# An antibody against an SgcJ/EcaC family oxidoreductase

A phenylalanine on a helix is the only aromatic residue in this binding site, which also takes in proline-containing loops and parts of nearby strands. The target is an SgcJ/EcaC family oxidoreductase from Actinomycetes, and the binder is an antibody Fv.

Target sequence: MAAQDQKNEETAVLDVVNGVHEAWSKNDADVFVADYLENATATVPGSFMESREQIHGSMTFLFNGPMKGTSASQKVRDVRFPSDETAVVITETGVLIPGESVAPPERTAYATWVLVKQDGHWKLAAYCNSPTVGPGPR

Starting antibody: VH: QVQLVQSGAEVKKPGASVKVSCKAFGYNLTMSLIHWVRQAPGQGLEWVGWIFFYTGRTRYAQKFQGRVTMTRDTSISTAYMELSRLRSDDTAVYYCARQYTFNSGNRMDYWGQGTMVTVSS VL: DIQMTQSPSSVSASVGDRVTIACQASQSIGKNLNWYQQRPGKAPQLLIYKASNLQSGVPSRFSGSGSGTDFTLTINSLQPEDFATYYCQQGLTNTYTFGGGTKLEIK

The predicted pose of the binder on its target:
């Protein structure tokens, strides 16, 4: 892949990832999952969502209740292309309550995003995160 | 081990208020809902409400709206439920229970031992 | 609010029996149905989440099935410790509701 094409692909990949965080800030579950594959997975501490439908249901619940009025922040830490049609993005993400501009450490996580290119468009295949603060599993 | 420990039994007169605590050990409650569920003697489970530990946002069952207040203190990993203008039919065991906000099925996976609240003249 | 109806309200059974407990939601909840066991004098414990997933540490004799409005908890080969009250709970909405419970008694 030529260096110019990789830079264009990096922008396209980050547009997908940034779009998910923008959908969080609008509390919009439909837009949140729009670029996920139908069989995409999401894994967070204590939960394994096995499809776009399950992810959509979880986000609908959260945006209508516990997460209503929250927004998301993100800092990209790494973008890698293991192949021409596979991308890995590492972010540090935070959840903000109204009036905050920076999420405290207890509301942040490191996230790994796996994307694949289908028909010229980057789609989310898998997501997982690990909180930056707090006890591990169990 | 993950554990929810509740405050001790309470005996109250009608018209008083009660405040029950629920403290977490061995787990960070930041991304969790703490539910309160009560059970009158010989009866089933009745959901009272939840508090989201992260933001302090609450949701109450309509039956309790105006009489219940749920709060939390993040520095000591403790949730509270206060029920005011107590009546004899508020006599019940009050449980706290945890739900991690991203768990599938919105399930309550850890429960406190329960706090008996007795309301009698 | 979504109403949850359990049947039967009680059932008597012997050790080794197979027992089936039903739960019906007043509207479709997909697979967002959880089951809890409550032994006498104890707090409830999660058994099954998302209709059919066993919570860690729950014996394989317990199983759950269903989707939409109709759900079933099945206990194969009852053991003495299974005599308890069982509750279903819908997890679709932000206003939680439990079924009325099914008391499983030894007989």
């Amino acid at each position: 892949m030529a260096a110019q094409d990789q830079k264009n692909e990096e922008t396209a990949v980050l547009d997908v990832v940034n779009g998910v965080h923008e959908a969080w800030s609008k509390n919009d579950a439909d837009v949140f999952v729009a670029d996920y594959l139908e069989n995409a997975t999401a894994t967070v501490p204590g939960s394994f969502m096995e499809s776009r439908e399950q992810i959509h249901g979880s986000m609908t619940f959260l945006f209508n209740g516990p997460m209503k009025g929250t927004s998301a922040s993100q800092k990209v830490r790494d973008v890698r292309f293991p192949s021409d049609e596979t991308a890995v993005v590492i972010t540090e993400t935070g959840v903000l309550i109204p009036g905050e501009s920076v999420a405290p450490p207890e509301r942040t996580a490191y996230a790994t995003w796996v994307l694949v290119k289908q028909d010229g468009h980057w789609k989310l295949a898998a997501y997982c995160n690990s909180p930056t603060v707090g006890p591990g599993p169990r | 081990q993950v554990q929810l420990v509740q405050s001790g039994a309470e005996v109250k007169k009608p018209g008083a208020s009660v405040k029950v605590s629920c403290k977490a050990f061995g787990y960070n409650l930041t991304m969790s809902l703490i539910h309160w569920v009560r059970q009158a003697p010989g009866q089933g489970l009745e959901w009272v409400g939840w508090i989201f530990f992260y933001t302090g946002r609450t949701r109450y069952a309509q039956k309790f709206q105006g009489r219940v207040t749920m709060t939390r203190d993040t520095s000591i990993s403790t949730a509270y439920m206060e029920l005011s203008r107590l009546r004899s039919d508020d006599t019940a065991v009050y449980y706290c229970a945890r739900q991690y906000t991203f768990n599938s099925g919105n399930r309550m996976d850890y429960w406190g031992q329960g706090t008996m609240v007795t309301v009698s003249s | 609010d979504i109403q949850m109806t359990q049947s039967p309200s009680s059932v008597s059974a012997s050790v080794g029996d197979r027992v089936t407990i039903a739960c019906q939601a007043s509207q479709s909840i997909g697979k967002n149905l959880n089951w809890y066991q409550q032994r006498p004098g104890k707090a409830p414990q999660l058994l099954i989440y998302k209709a059919s997933n066993l919570q860690s540490g729950v014996p394989s004799r317990f199983s759950g099935s269903g989707s939409g409005t109709d759900f079933t908890l099945t206990i194969n080969s009852l053991q003495p410790e299974d005599f308890a009250t069982y509750y279903c709970q819908q997890g679709l909405t932000n206003t939680y509701t439990f079924g009325g419970g099914t008391k499983l008694e030894i007989k």

Antibody residues are marked HC (heavy chain) or LC (light chain) and numbered sequentially along each chain; unmarked residues belong to the target. All structures and binding outcomes here come from a computer model's assessment of each mutant, and none is measured. Each mutant is compared with the parent sequence, meaning the best design so far.

## CDR-H2 and its CDR-H3 neighbors

HC Thr55 rests against the target's Ile97. What happens when T55A shortens it?

Predicted binding is unchanged, and the parent sequence stays. HC Ala55 has no lasting contact, but HC Tyr54 now reaches Ile97, which may compensate.

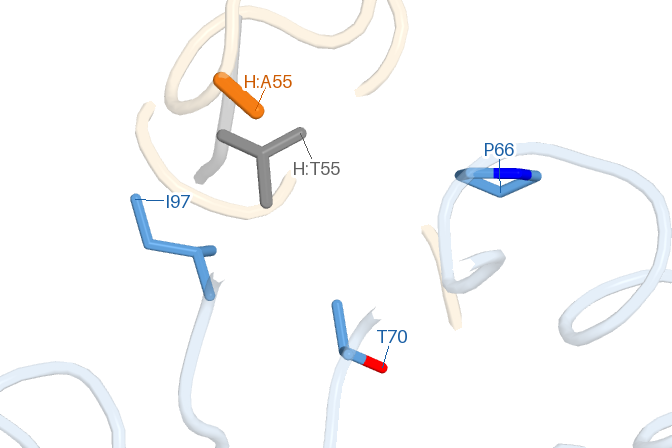
HC T55A near target Pro66, Thr70 and Ile97, with the old side chain gray, the new one orange and target residues blue. Dashes in these pictures mark polar contacts in a single prediction; only those that persist from model to model count as bonds in the text.

HC Phe52 lies against Pro66 and Met67, and HC Tyr100 against Pro45 and Gly46. How does a mutant with F52Y and Y100W fare?

The modelled interaction is about as strong as before, so neither change is kept. Both new rings retain the old partners, and HC Trp100 adds a hydrogen bond to the Pro45 backbone. Other aromatics apparently fit, though the added bond brings no evident benefit.

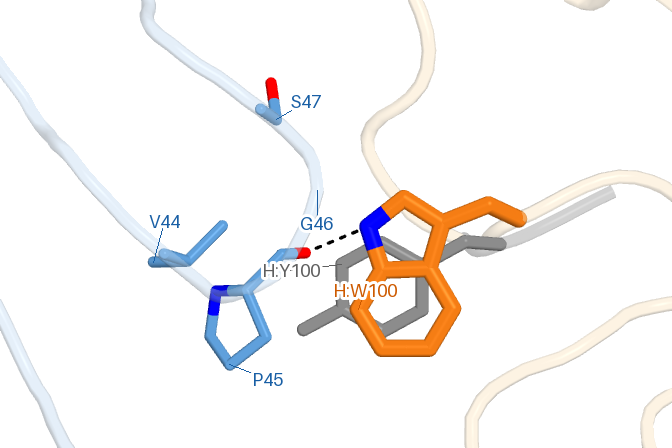
HC Y100W beside target Val44, Pro45, Gly46 and Ser47.

What if the same HC residues, on Pro66/Met67 and Pro45/Gly46, instead receive F52L and Y100F?

This pair is predicted to destabilize the complex and is dropped. HC Leu52 keeps Pro66 but misses Met67, while HC Phe100 keeps Pro45 but misses Gly46. Leucine may cover the Pro66 loop less well than a flat ring, although the two changes are not separated.

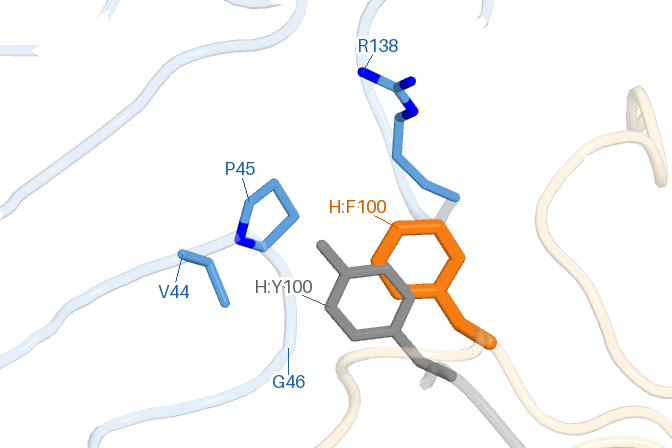
HC Y100F with target Val44, Pro45, Gly46 and Arg138.

HC Asn106 touches Phe61, the helix phenylalanine. What follows from N106L together with HC F52K, which replaces the ring on Pro66 and Met67?

The mutant is far less likely to bind, by the model, and is discarded. It cannot be placed reliably on the target, so its contacts are unknown. A lysine charge against nonpolar proline and methionine is a plausible cause, but the leucine could contribute.

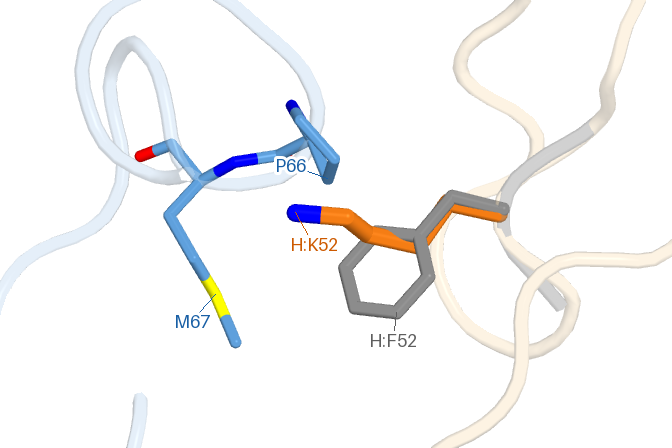
HC F52K laid onto the earlier design's pose, with target Pro66 and Met67.

## Around the Phe61 helix

In CDR-L3, LC Asn94 and LC Tyr96 both touch Phe61, and the asparagine also hydrogen-bonds to its backbone. What do N94L and Y96T do?

They leave expected affinity about the same and are not adopted. LC Leu94 lies against Phe61 and Gly65, while LC Thr96 makes no regular contact. Either the lost bond and ring matter little, or the leucine's packing offsets them.

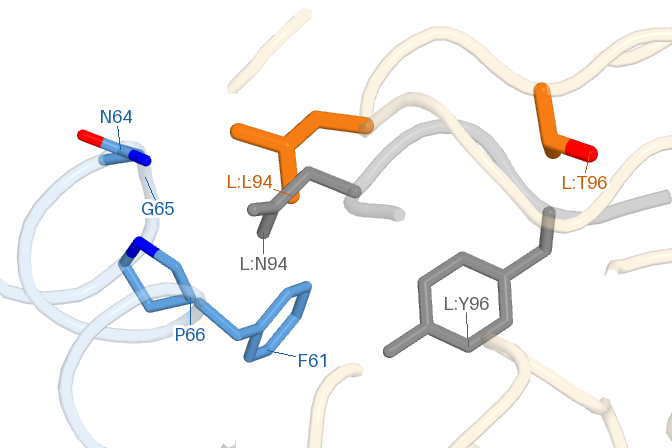
LC N94L and Y96T near target Phe61, Asn64, Gly65 and Pro66.

HC Asn106 and LC Tyr96 share Phe61 as a partner. How does the complex respond to HC N106Y with LC Y96V?

Predicted binding is improved, and this mutant becomes the parent sequence. HC Tyr106 meets Phe61, whereas LC Val96 has no stable contact. The antibody shifts, gaining hydrogen bonds from HC Tyr54 to the Arg107 backbone and from the HC Phe102 backbone to Ser58. A larger nonpolar face at HC 106 probably suits Phe61, though neither change can be credited alone.

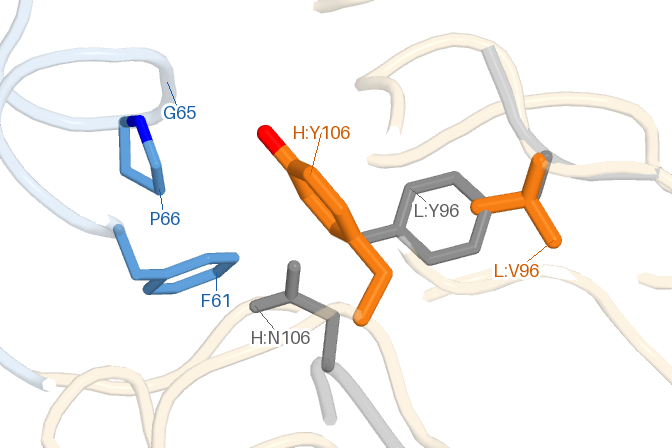
HC N106Y and LC Y96V with target Phe61, Gly65 and Pro66, the old binder laid onto the new pose.

HC Ser104 and HC Tyr106 now both contact Phe61. What is the effect of S104T with Y106R?

The pair is expected to reduce affinity, so the parent sequence stands. HC Thr104 loses touch with the target, while HC Arg106 still meets Phe61 and hydrogen-bonds to the Gly57 backbone. The bond between HC Phe102 and Ser58 disappears. That loss, or the cost of stripping water from arginine, may outweigh the new bond.

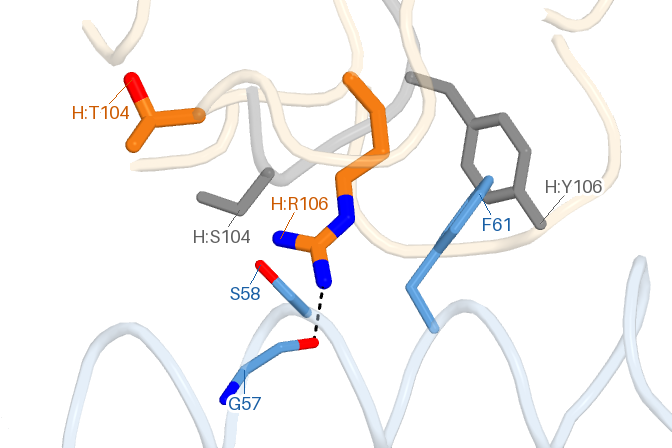
HC Y106R and S104T with target Gly57, Ser58 and Phe61, the old binder laid onto the new pose.

## The Pro45 and Pro131 side

HC Thr30, in CDR-H1, only grazes Glu106. What does T30Y do here?

It is predicted to stabilize the complex and joins the parent sequence. HC Tyr30 reaches Pro131. Aromatic rings pack well against proline, and the longer side chain likely spans a gap that threonine cannot.

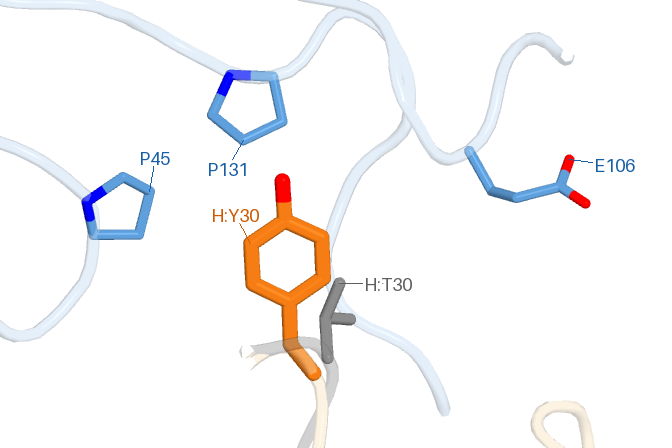
HC T30Y with target Pro45, Glu106 and Pro131.

HC Tyr100 now hydrogen-bonds to the Pro45 backbone and touches Gly46 and Ser47, while HC Ser104 skims Gly57, Ser58 and Phe61. What comes of Y100I with S104F?

The modelled interaction holds level, and neither change is retained. HC Ile100 only brushes Gly46, and HC Phe104 finds no steady partner. A ring at HC 100 thus seems dispensable here, perhaps because HC Tyr30 picks up Pro45.

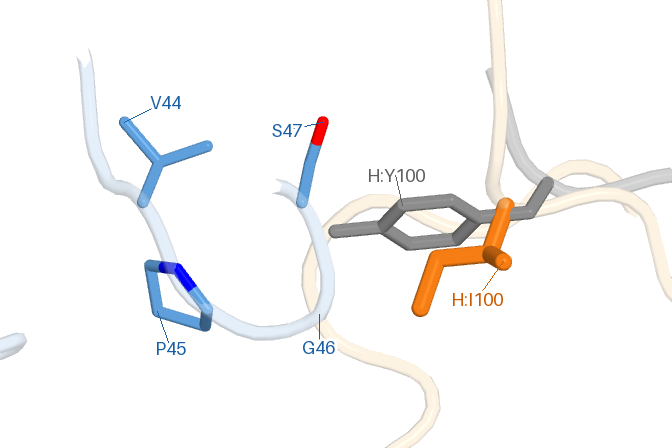
HC Y100I beside target Val44, Pro45, Gly46 and Ser47.

## From Val95 across to Phe61

HC Tyr54 sits against Met67, Val95 and Arg107. How does Y54Q compare?

The modelled interaction gets weaker, and tyrosine stays. The antibody shifts, and HC Gln54 retains only Val95. A flexible, polar amide probably cannot cover methionine, valine and the arginine side chain as a broad ring does.

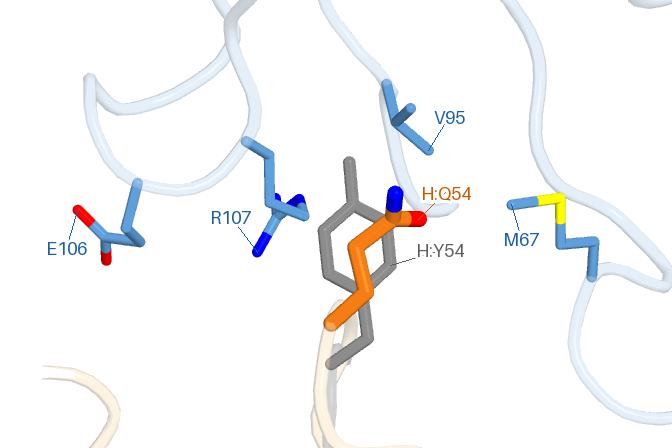
HC Y54Q among target Met67, Val95, Glu106 and Arg107.

Back at the helix, HC Tyr106 leans on Phe61. What happens with Y106M?

Predicted binding is unchanged, and the parent sequence keeps tyrosine. HC Met106 also touches Phe61, suggesting that a sizable nonpolar surface is enough, aromatic or not. That points toward the lysine as the main problem in the HC F52K/N106L mutant, without proving it.

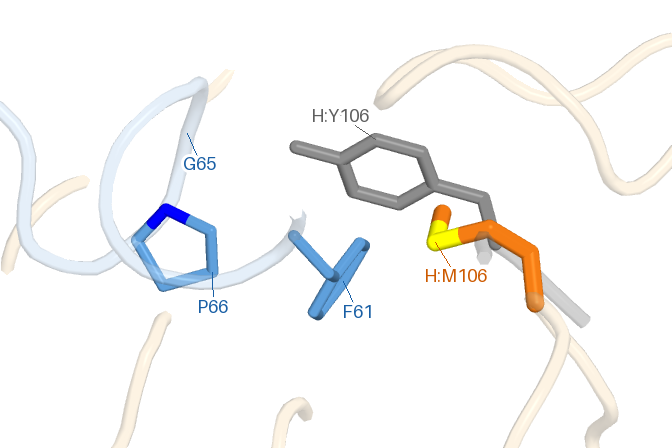
HC Y106M with target Phe61, Gly65 and Pro66.

HC Gln99, in CDR-H3, makes only glancing contact with Phe61. Does Q99M alter the outcome?

The mutant is about as likely to bind, by the model, and is set aside. HC Met99 does settle against Phe61, and LC Asn94 gains a hydrogen bond to the Asn64 backbone. The contacts do not explain why these additions bring no gain.

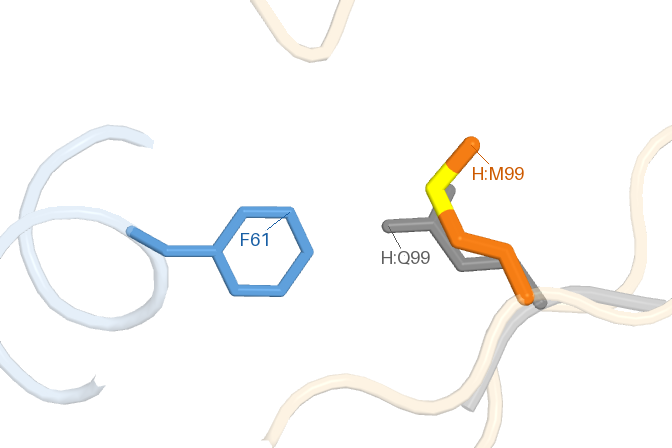
HC Q99M beside target Phe61.

HC Tyr54 covers Met67, Val95 and Arg107, and neighboring HC Thr55 touches Ile97. What results from Y54F with T55I?

Together they are expected to enhance affinity, and both enter the parent sequence. HC Phe54 keeps the tyrosine's partners, while HC Ile55 touches Arg107 as well as Ile97. The antibody shifts, bringing HC Tyr30 onto Pro45, HC Leu33 onto Phe61 and HC Trp50 onto Pro66. Shedding hydroxyl groups may suit this largely nonpolar patch, but each change's share is unknown.

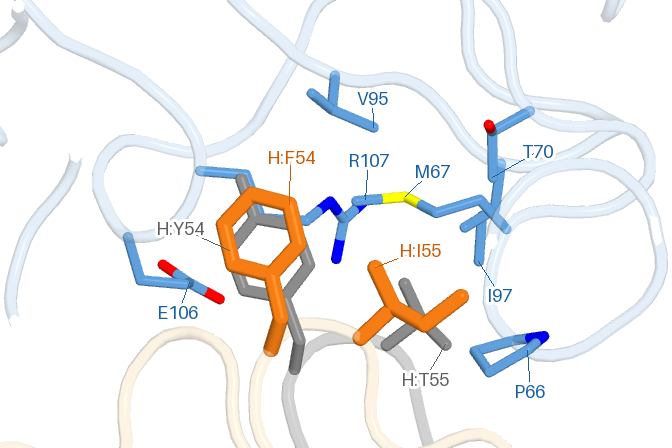
HC Y54F and T55I with target Pro66, Met67, Thr70, Val95, Ile97, Glu106 and Arg107.

## Bases and tips of the heavy-chain loops

HC Gly26 has no regular target contact, whereas HC Ile55 touches Ile97 and Arg107. What do G26T and I55L do together?

Expected affinity stays about the same, and neither is carried forward. HC Thr26 remains without a partner, and HC Leu55 keeps Arg107 but loses Ile97. As with HC T55A, contact between this position and Ile97 appears optional.

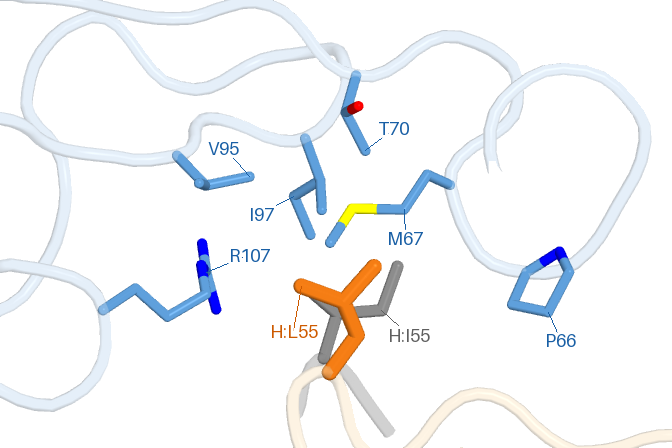
HC I55L near target Pro66, Met67, Thr70, Val95, Ile97 and Arg107.

What about HC G26S alone, at that same noncontacting CDR-H1 position?

The predicted stability of the complex is unaffected, so glycine remains. HC Ser26 also stays clear of the target, the likely reason it makes no difference.

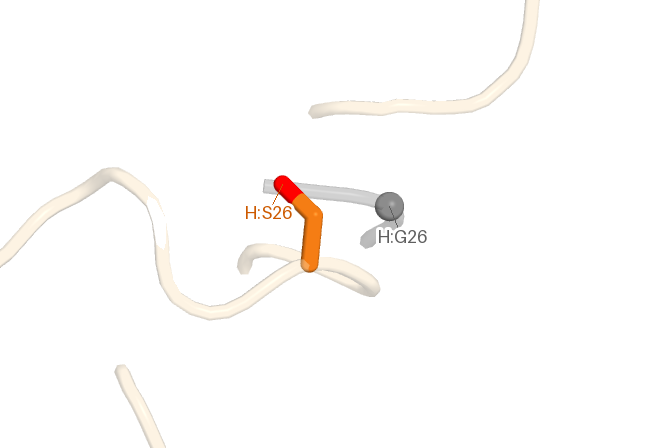
HC G26S, with no target residue close enough to be drawn.

In CDR-H3, HC Arg98 just brushes Gly46, and HC Phe102 lies along Ser58, Phe61 and Leu62. How does R98P with F102M fare?

Predicted binding is about the same, and the parent sequence is retained. HC Pro98 has no lasting contact, and HC Met102 keeps only Phe61. That contact may suffice, although the contacts alone do not show why such substantial changes are tolerated.

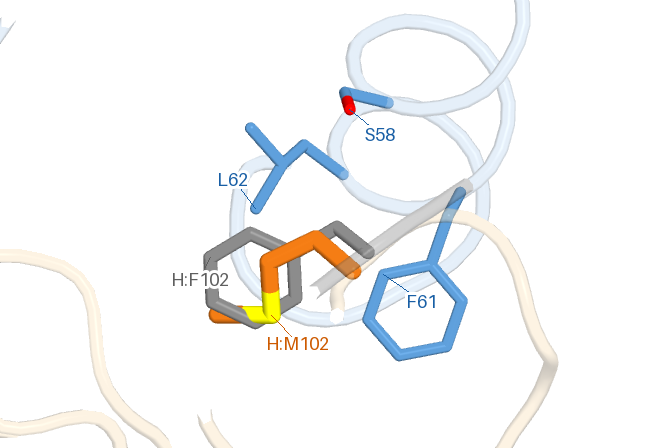
HC F102M with target Ser58, Phe61 and Leu62.

## The whole interface

The best design carries HC T30Y, Y54F, T55I and N106Y, plus LC Y96V. Its predicted binding is greatly improved over the start, and its interface is modelled with confidence.

Final antibody: VH: QVQLVQSGAEVKKPGASVKVSCKAFGYNLYMSLIHWVRQAPGQGLEWVGWIFFFIGRTRYAQKFQGRVTMTRDTSISTAYMELSRLRSDDTAVYYCARQYTFNSGYRMDYWGQGTMVTVSS VL: DIQMTQSPSSVSASVGDRVTIACQASQSIGKNLNWYQQRPGKAPQLLIYKASNLQSGVPSRFSGSGSGTDFTLTINSLQPEDFATYYCQQGLTNTVTFGGGTKLEIK

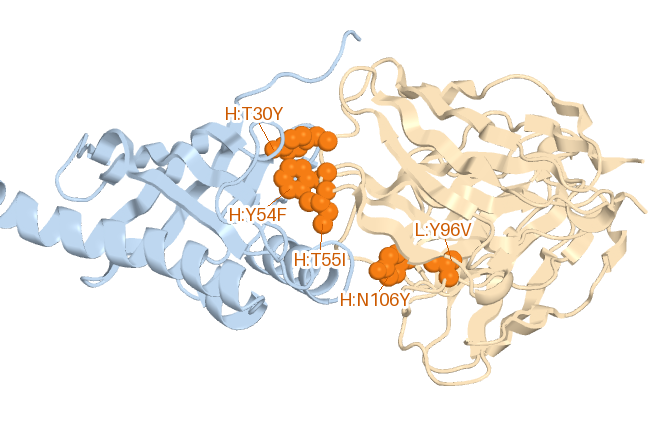
The final complex, with the target pale blue, the binder pale orange and side chains that differ from the start as orange spheres.

The predictions favor a broad, mostly nonpolar heavy-chain surface. The clearest evidence, from single changes, supports a tyrosine at HC 30 reaching Pro131 and an aromatic ring at HC 54 covering Met67, Val95 and Arg107. Beside that ring, isoleucine or leucine serves at HC 55. Paired changes suggest keeping an aromatic at HC 52 against Pro66 and Met67, a loop whose backbone also takes hydrogen bonds from HC Arg57. On Phe61, tyrosine or methionine suits HC 106, alongside HC Leu33 and HC Phe102.

The predictions argue against glutamine at HC 54 and, less certainly because they come in pairs, against leucine at HC 52 or a positive charge at HC 52 or 106. The changes tried at HC 26, 98, 99, 100 and 104 offer no predicted gain.